The target was ribosomal protein L6 from the Terrabacteria group, possibly just one domain of it: MSRIGKKPIEIPSGVTIDVKDNLVTVKGPKGEDSQLVSKNLKLEQNDNELNVIASENPTKIENQEHGLFRSLIANMVLGVTEGYQKNSSNRRNRI

The starting binder was this nanobody, numbered sequentially along the chain rather than by an antibody scheme: DVQLVESGGGLVQPGGSLRLSCAASESISSLFRVAWYRQGPGEQRELVAVIFSNGIILYADSVKGRFTISRDNAKNMVYLLMSNLRPEDTAVYYCNRGSSAPWGQGTQVTVSS

Predicted structure:
Amino acid sequence: MSRIGKKPIEIPSGVTIDVKDNLVTVKGPKGEDSQLVSKNLKLEQNDNELNVIASENPTKIENQEHGLFRSLIANMVLGVTEGYQKNSSNRRNRI
Amino acid sequence: DVQLVESGGGLVQPGGSLRLSCAASESISSLFRVAWYRQGPGEQRELVAVIFSNGIILYADSVKGRFTISRDNAKNMVYLLMSNLRPEDTAVYYCNRGSSAPWGQGTQVTVSS
């Protein structure tokens, strides 16, 4: 089991996650994104977290998929929350 | 909708290199992410690499250290530089902006001596 893949994905307020047949859809203030997750993985959602779950005895490849897809979904959540910027554009001081 | 078109595939010898191109119909700076997938003979399509608009890059372990994903916003291109190619890298390669978007025709990469 990947250590990165075991880390729950926190769902911030204002973000909703829908999971249907391994298709993960995230919606947030800055947009919406979706990703079909490998059939080797299961997804469990509770109120505030999404968990990416590997099989009981994952192969090395499946274990790496576990971390890859968890990281991918976490970055999707970030994108719909904070948007698609690459620099510090959050200048709040008024002129 | 943004259309993505793959190119740059071909026949190479083991140990060789290829650069795949993913051309976008609109500005790629508006895309949240672009990913490369591949599908070998009789296999399911698998995720290979992802580049996000904020610069985060993810790789499948099977290609780490050999493949490099990059983007050129001025040219509206995403690239996959493949080095030290192996026969098991033989596949049709696809780029896509999300799993729900239509798949292109892909570009065939064949690694054979």

Every structure and binding effect below was predicted by computer, and none was measured.

In the first trial, the mutant with glutamate in place of Gly98, in the binder's CDR3, was expected to bind about as avidly as the parent, meaning the best design so far. Glycine had only grazed the target's Ser34. Glutamate hydrogen-bonded to that serine but also brought a negative charge near the target's Asp33, so gain and repulsion may have cancelled. The edit was not kept.

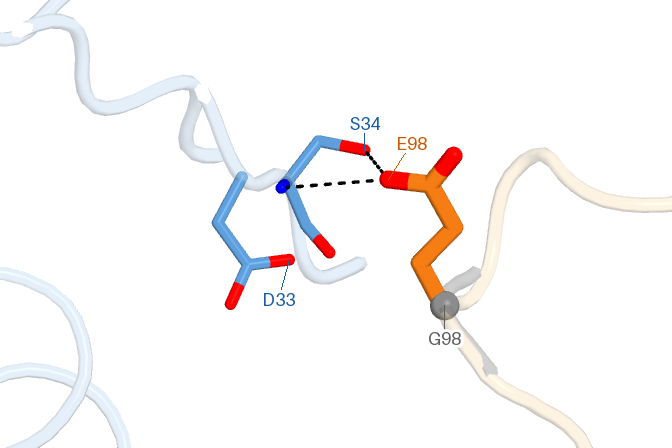
Glutamate in place of Gly98 near target Asp33 and Ser34, with the old side chain gray, the new one orange and target residues blue. Here and below, any dashes link polar atoms that lie close in one sampled model; the discussion ignores those that don't recur across predictions.

With aspartate in place of Leu58 in CDR2, there was reason to expect far weaker binding. Leucine had rested against Leu68, Ser71 and Leu72 on a target helix, and the variant could not be placed with confidence. A short, charged side chain was probably a poor partner for that largely greasy surface. Leu58 stayed.

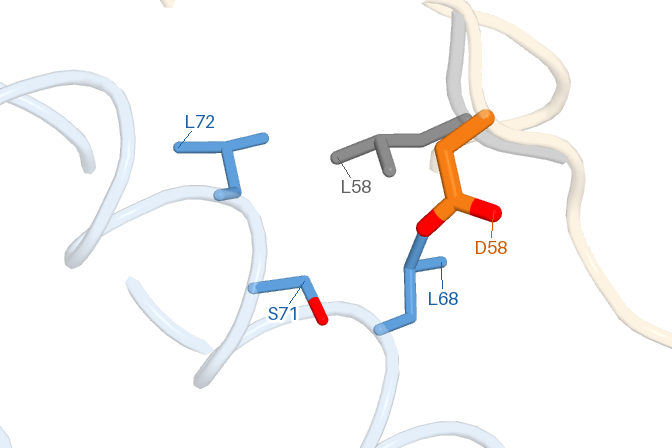
Aspartate in place of Leu58, laid onto the parent's pose beside target Leu68, Ser71 and Leu72.

When threonine went in place of Ile56, also in CDR2, predicted affinity held. Isoleucine had packed against the target's Asn75, which the smaller threonine hardly reached. That contact seemed to be worth little, and the parent was unchanged.

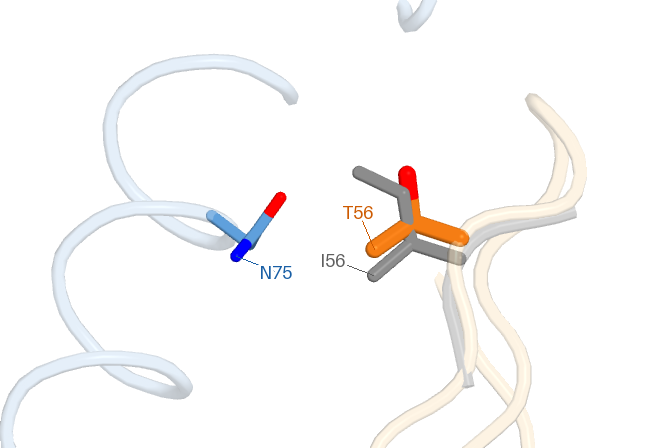
Threonine in place of Ile56, with target Asn75.

For valine in place of Ser100 in CDR3, computed binding was steady. Serine had only brushed the target's Leu23 and Ser34, while valine made a proper hydrophobic contact with Leu23. The binder's Ser99 lost its packing on target Leu36, however, which may have offset the gain. Valine was not adopted.

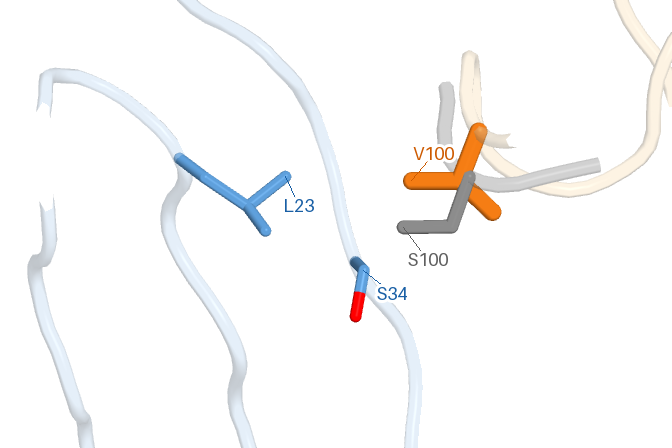
Valine in place of Ser100, with target Leu23 and Ser34.

The model said that arginine in place of Ser53, together with leucine in place of Ser100, strengthened the interface. In CDR2, position 53 merely traded faint contacts with the target's Tyr84 and Lys86 for a faint one with Gly79. Leu100 packed against both Leu23 and Ser34 of the target, and the binder's Ser99 gained a backbone-to-backbone hydrogen bond with that Ser34. The contacts made leucine the more plausible contributor, but neither edit was tested alone. Both went into the new parent.

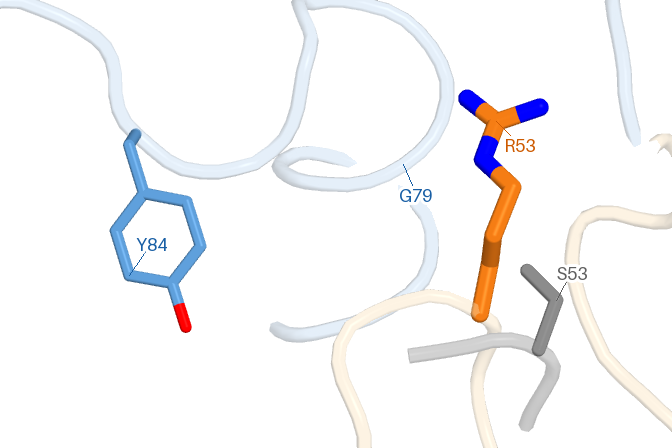
Arginine in place of Ser53, with target Gly79 and Tyr84.

If valine was introduced in place of Arg33 in CDR1, along with tyrosine in place of Asn54 in CDR2, binding was predicted to weaken sharply. Arginine had formed a salt bridge with the target's Asp33, hydrogen-bonded to Gln35 and the Ser34 backbone, and packed against Leu72 and Met76. Valine retained only the Leu72 contact. Asn54 had leaned on target Tyr84, whereas tyrosine just skimmed Asp33 and Asn75, and the whole pose changed. Losing the polar network was a likely cause, though the edits could not be separated. Both were dropped.

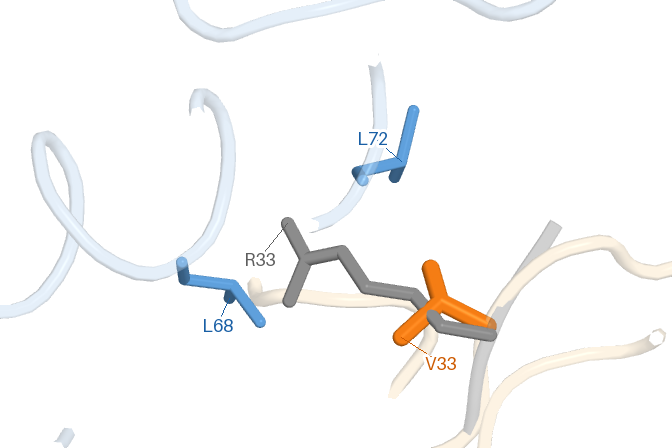
Valine in place of Arg33 near target Leu68 and Leu72, with the old binder laid onto the new pose.

The mutant with leucine in place of Ser99 in CDR3 was expected to bind less avidly than the parent. Serine had packed against the target's Gln35 and Leu36, hydrogen-bonding to the former and to the backbone of the latter. Leucine preserved only the backbone pairing with target Ser34, so it apparently gave up those interactions for nothing in return. Ser99 stayed.

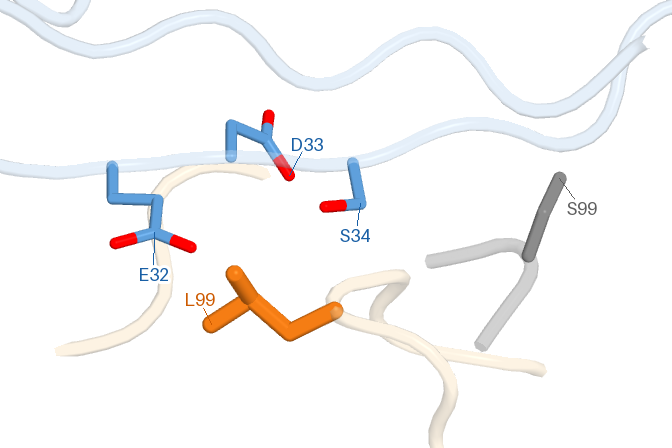
Leucine in place of Ser99 near target Glu32, Asp33 and Ser34, with the old binder laid onto the new pose.

With arginine in place of Ser99 and asparagine in place of Leu100, there was reason to expect weaker binding. Arg99 left the target's Gln35 and Leu36 and made hydrogen bonds at Glu32 and Asp33 instead, still pairing with Ser34. Asn100 bonded to that serine through its backbone and still met target Leu23, but offered it a polar amide. Either change could have been costly, and neither was kept.

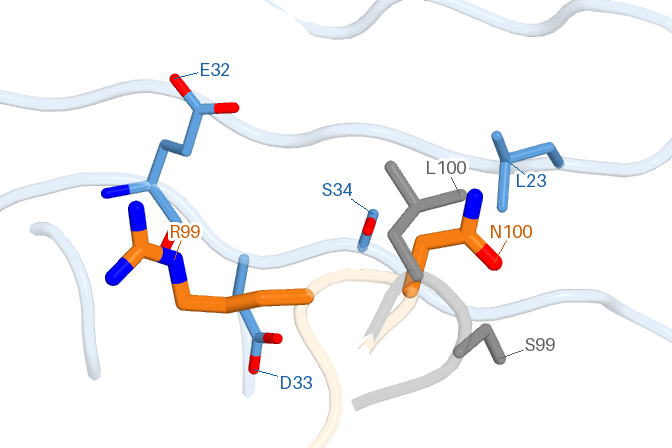
Arginine in place of Ser99 and asparagine in place of Leu100 near target Leu23, Glu32, Asp33 and Ser34, with the old binder laid onto the new pose.

When proline went in place of Arg33, predicted affinity fell steeply, and no reliable pose emerged. Proline could donate none of arginine's hydrogen bonds to the target's Asp33, Ser34 and Gln35, and its ring may also have distorted the binder's backbone. It was discarded.

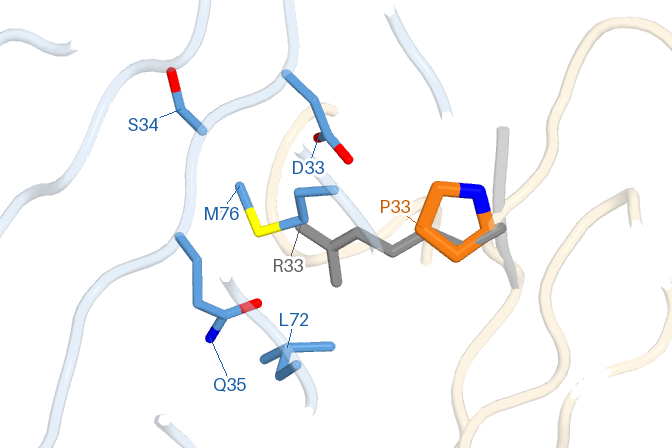
Proline in place of Arg33, laid onto the parent's pose beside target Asp33, Ser34, Gln35, Leu72 and Met76.

For glutamine in place of Gly98 combined with arginine in place of Ser99, computed binding was lower. Glutamine packed against the target's Asp33, which glycine had scarcely touched. Arg99, though, only brushed target Glu32, Asp33 and Ser34, and all of serine's hydrogen bonds were gone. Both arginine variants had thus lost hold of Gln35 and Leu36, a plausible explanation, although each carried a second edit. The parent stood.

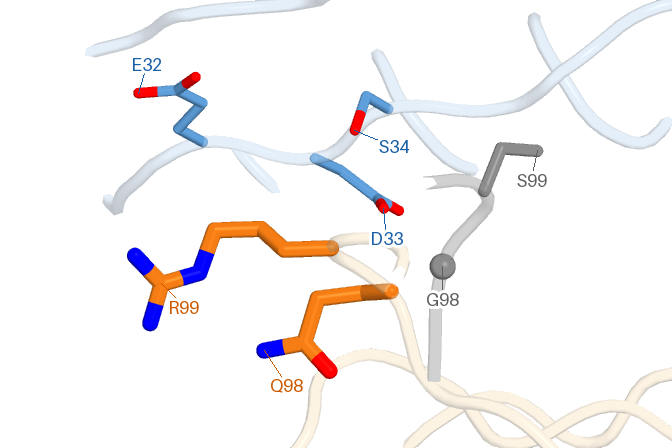
Arginine in place of Ser99 and glutamine in place of Gly98 near target Glu32, Asp33 and Ser34, with the old binder laid onto the new pose.

The model said that tyrosine in place of Arg33 greatly weakened the interface, and it found no dependable pose. Tyrosine can hydrogen-bond, but its hydroxyl sits at the tip of a large, rigid ring that may not have fitted where arginine had bridged the target's Asp33, Gln35 and Met76. It was not kept.

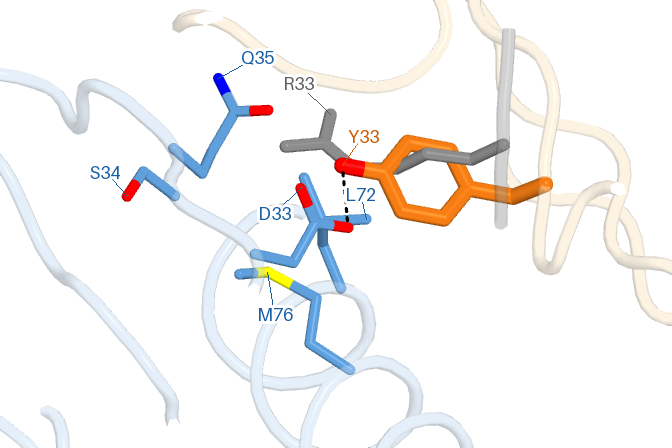
Tyrosine in place of Arg33, with target Asp33, Ser34, Gln35, Leu72 and Met76.

If proline was introduced in place of Arg33, with asparagine in place of Phe52 in CDR2, binding was predicted to weaken drastically. The pose was again uncertain. Phenylalanine had covered the target's Leu72, Asn75 and Met76, which a small amide would struggle to do. But proline alone had already caused a large predicted drop, so this trial said little about position 52. Both edits were dropped.

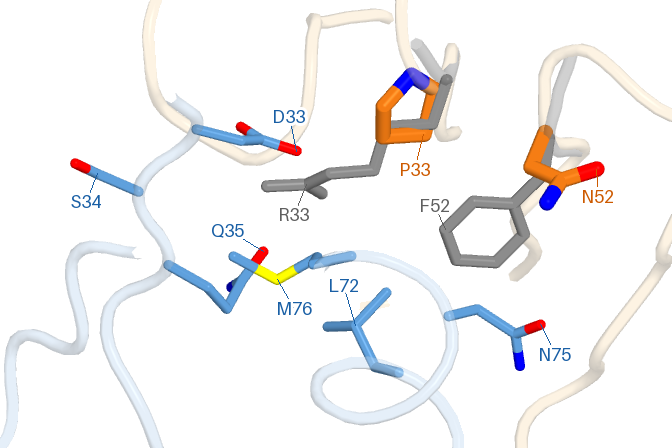
Proline in place of Arg33 and asparagine in place of Phe52, laid onto the parent's pose beside target Asp33, Ser34, Gln35, Leu72, Asn75 and Met76.

The mutant with tryptophan in place of Leu100 was expected to bind less avidly than the parent. Tryptophan still packed against the target's Leu23 but no longer against Ser34, and the binder's neighboring Ser99 lost its hydrogen bond and packing with target Gln35. The bulky ring may have nudged the loop out of position. Leu100 stayed.

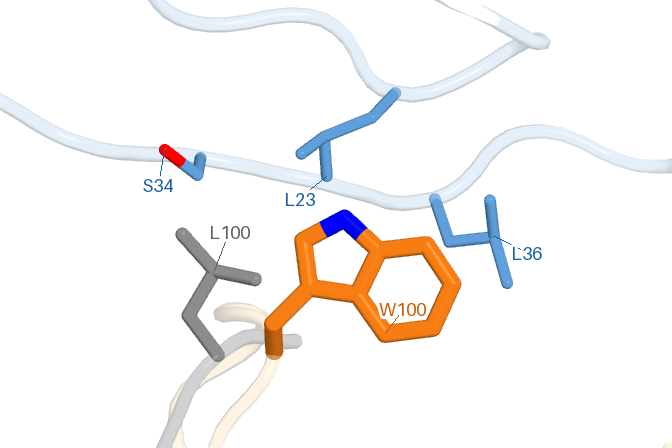
Tryptophan in place of Leu100, with target Leu23, Ser34 and Leu36.

With phenylalanine in place of Tyr59 in CDR2, there was reason to expect neither stronger nor weaker binding. Both rings sat at the fringe of the interface, hardly reaching the target's Leu68, so the hydroxyl presumably contributed little. The parent was unchanged.

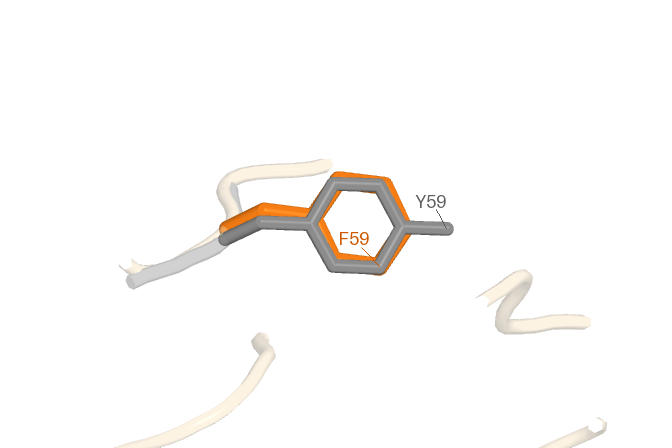
Phenylalanine in place of Tyr59, with no target residue close enough to be drawn.

When tyrosine went in place of Ser99, predicted affinity held. Serine's hydrogen bonds to the target's Gln35 and Leu36 disappeared, but tyrosine packed across Leu23, Ser34, Gln35 and Leu36 and retained the backbone pairing with Ser34. Unlike leucine or arginine, it stayed in touch with Gln35 and Leu36, and its broad packing may have repaid the lost bonds. It was not adopted.

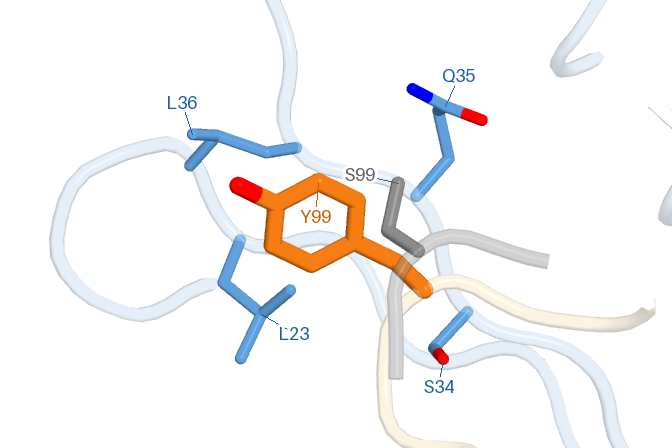
Tyrosine in place of Ser99, with target Leu23, Ser34, Gln35 and Leu36.

For glycine in place of Ser99, computed binding was higher. Glycine itself only grazed the target's Gln35 and Leu36, giving up all of serine's bonds. The binder's adjacent Gly98, however, now used its backbone to hydrogen-bond to Gln35 and pair with the backbone of Leu36. The added flexibility probably let CDR3 settle against this target strand in a better arrangement. Gly99 was carried into the new parent.

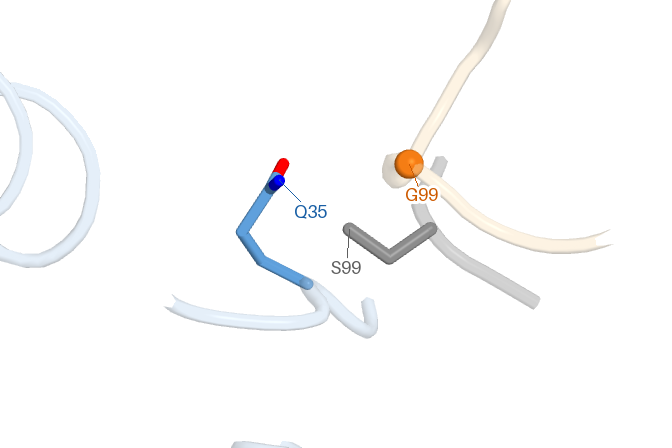
Glycine in place of Ser99 near target Gln35, with the old binder laid onto the new pose.

The model said that histidine in place of Arg33 strengthened the interface. The salt bridge and the bond to the target's Ser34 backbone were lost, yet histidine hydrogen-bonded to both Asp33 and Gln35 and still packed against Leu72 and Met76. The binder's Phe32 also regained contact with target Lys30. Perhaps the compact ring served both the polar and the greasy neighbors with less flexibility to give up, though the contacts did not fully explain the gain. His33 joined the parent.

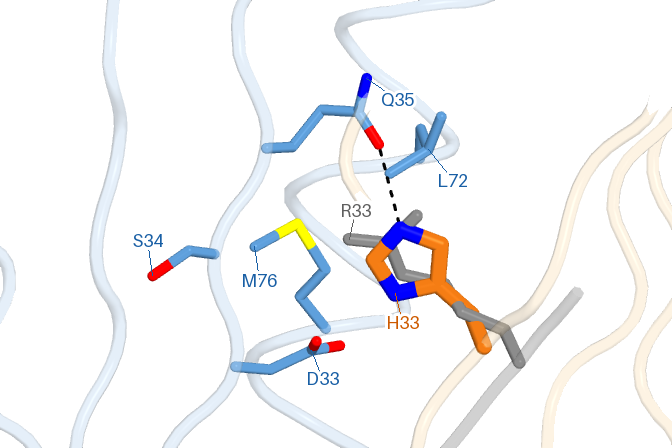
Histidine in place of Arg33, with target Asp33, Ser34, Gln35, Leu72 and Met76.

If arginine was introduced in place of His33, with methionine in place of Phe52, binding was predicted to weaken. Arginine restored the salt bridge to the target's Asp33 but did not pack against Leu72. Methionine met only target Asn75, losing phenylalanine's hydrophobic contacts with Leu72 and Met76. Since arginine had already fared worse than histidine, methionine's share of the loss was unclear. Neither edit was kept.

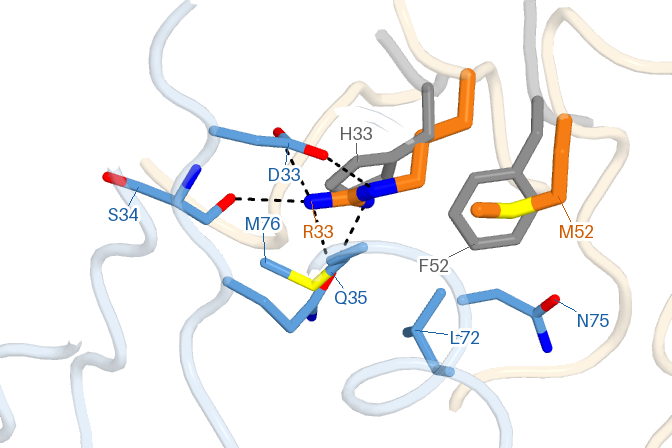
Arginine in place of His33 and methionine in place of Phe52, with target Asp33, Ser34, Gln35, Leu72, Asn75 and Met76.

The mutant with phenylalanine in place of Leu58 was expected to bind far less avidly than the parent. Phenylalanine kept leucine's contacts with the target's Ser71 and Leu72 and added Asn75, so the contacts alone did not account for the drop. Taken with the aspartate result, it suggested that this spot needed leucine's shape as well as its hydrophobicity. Leu58 stayed.

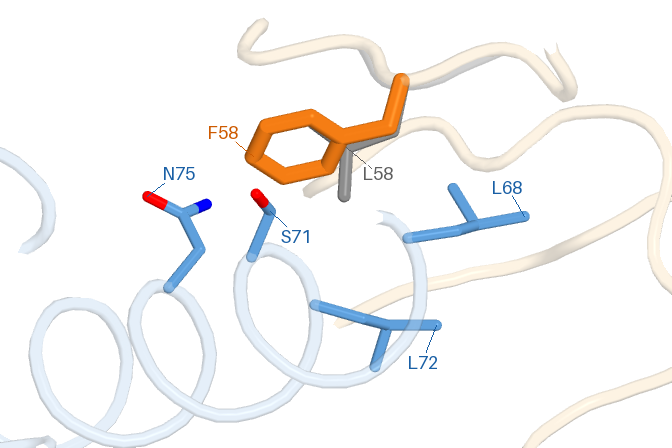
Phenylalanine in place of Leu58, with target Leu68, Ser71, Leu72 and Asn75.

The best design overall carried histidine in place of Arg33, arginine in place of Ser53, glycine in place of Ser99 and leucine in place of Ser100. It was predicted to bind far better than the start, with a confidently modelled interface: DVQLVESGGGLVQPGGSLRLSCAASESISSLFHVAWYRQGPGEQRELVAVIFRNGIILYADSVKGRFTISRDNAKNMVYLLMSNLRPEDTAVYYCNRGGLAPWGQGTQVTVSS

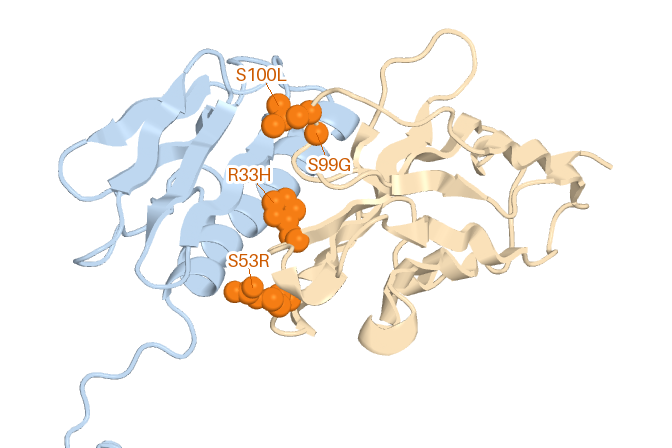
The whole final complex, with the target pale blue, the binder pale orange and side chains that differ from the start as orange spheres.

Overall, the predictions favored a binder that offered hydrogen bonds to the target's strand from Asp33 to Leu36 and hydrophobic cover to its helix from Leu68 to Met76. Binder position 33 linked the two and did best with a hydrogen-bond donor able to reach both Asp33 and Gln35, histidine ahead of arginine. In CDR3, the predictions favored glycine at 99, with the Gly98 backbone bonding to the strand, and a medium-sized hydrophobe at 100 against target Leu23 and Leu36.

On the helix they favored leucine at binder position 58, beside Phe52, which was never changed alone. The binder's Phe32 against target Lys30 to Asp33, Tyr37 at Gln35, Leu47 at Leu68 and Phe69, Val50 at Leu72 and Asp61 at Gln64 completed the interface but went untested. Positions 56 and 59 tolerated the mild edits tried. The changes to avoid, by these predictions, were proline or tyrosine at 33, aspartate or phenylalanine at 58, tryptophan at 100, and side chains at 99 that drew the loop away from the target's Gln35 and Leu36.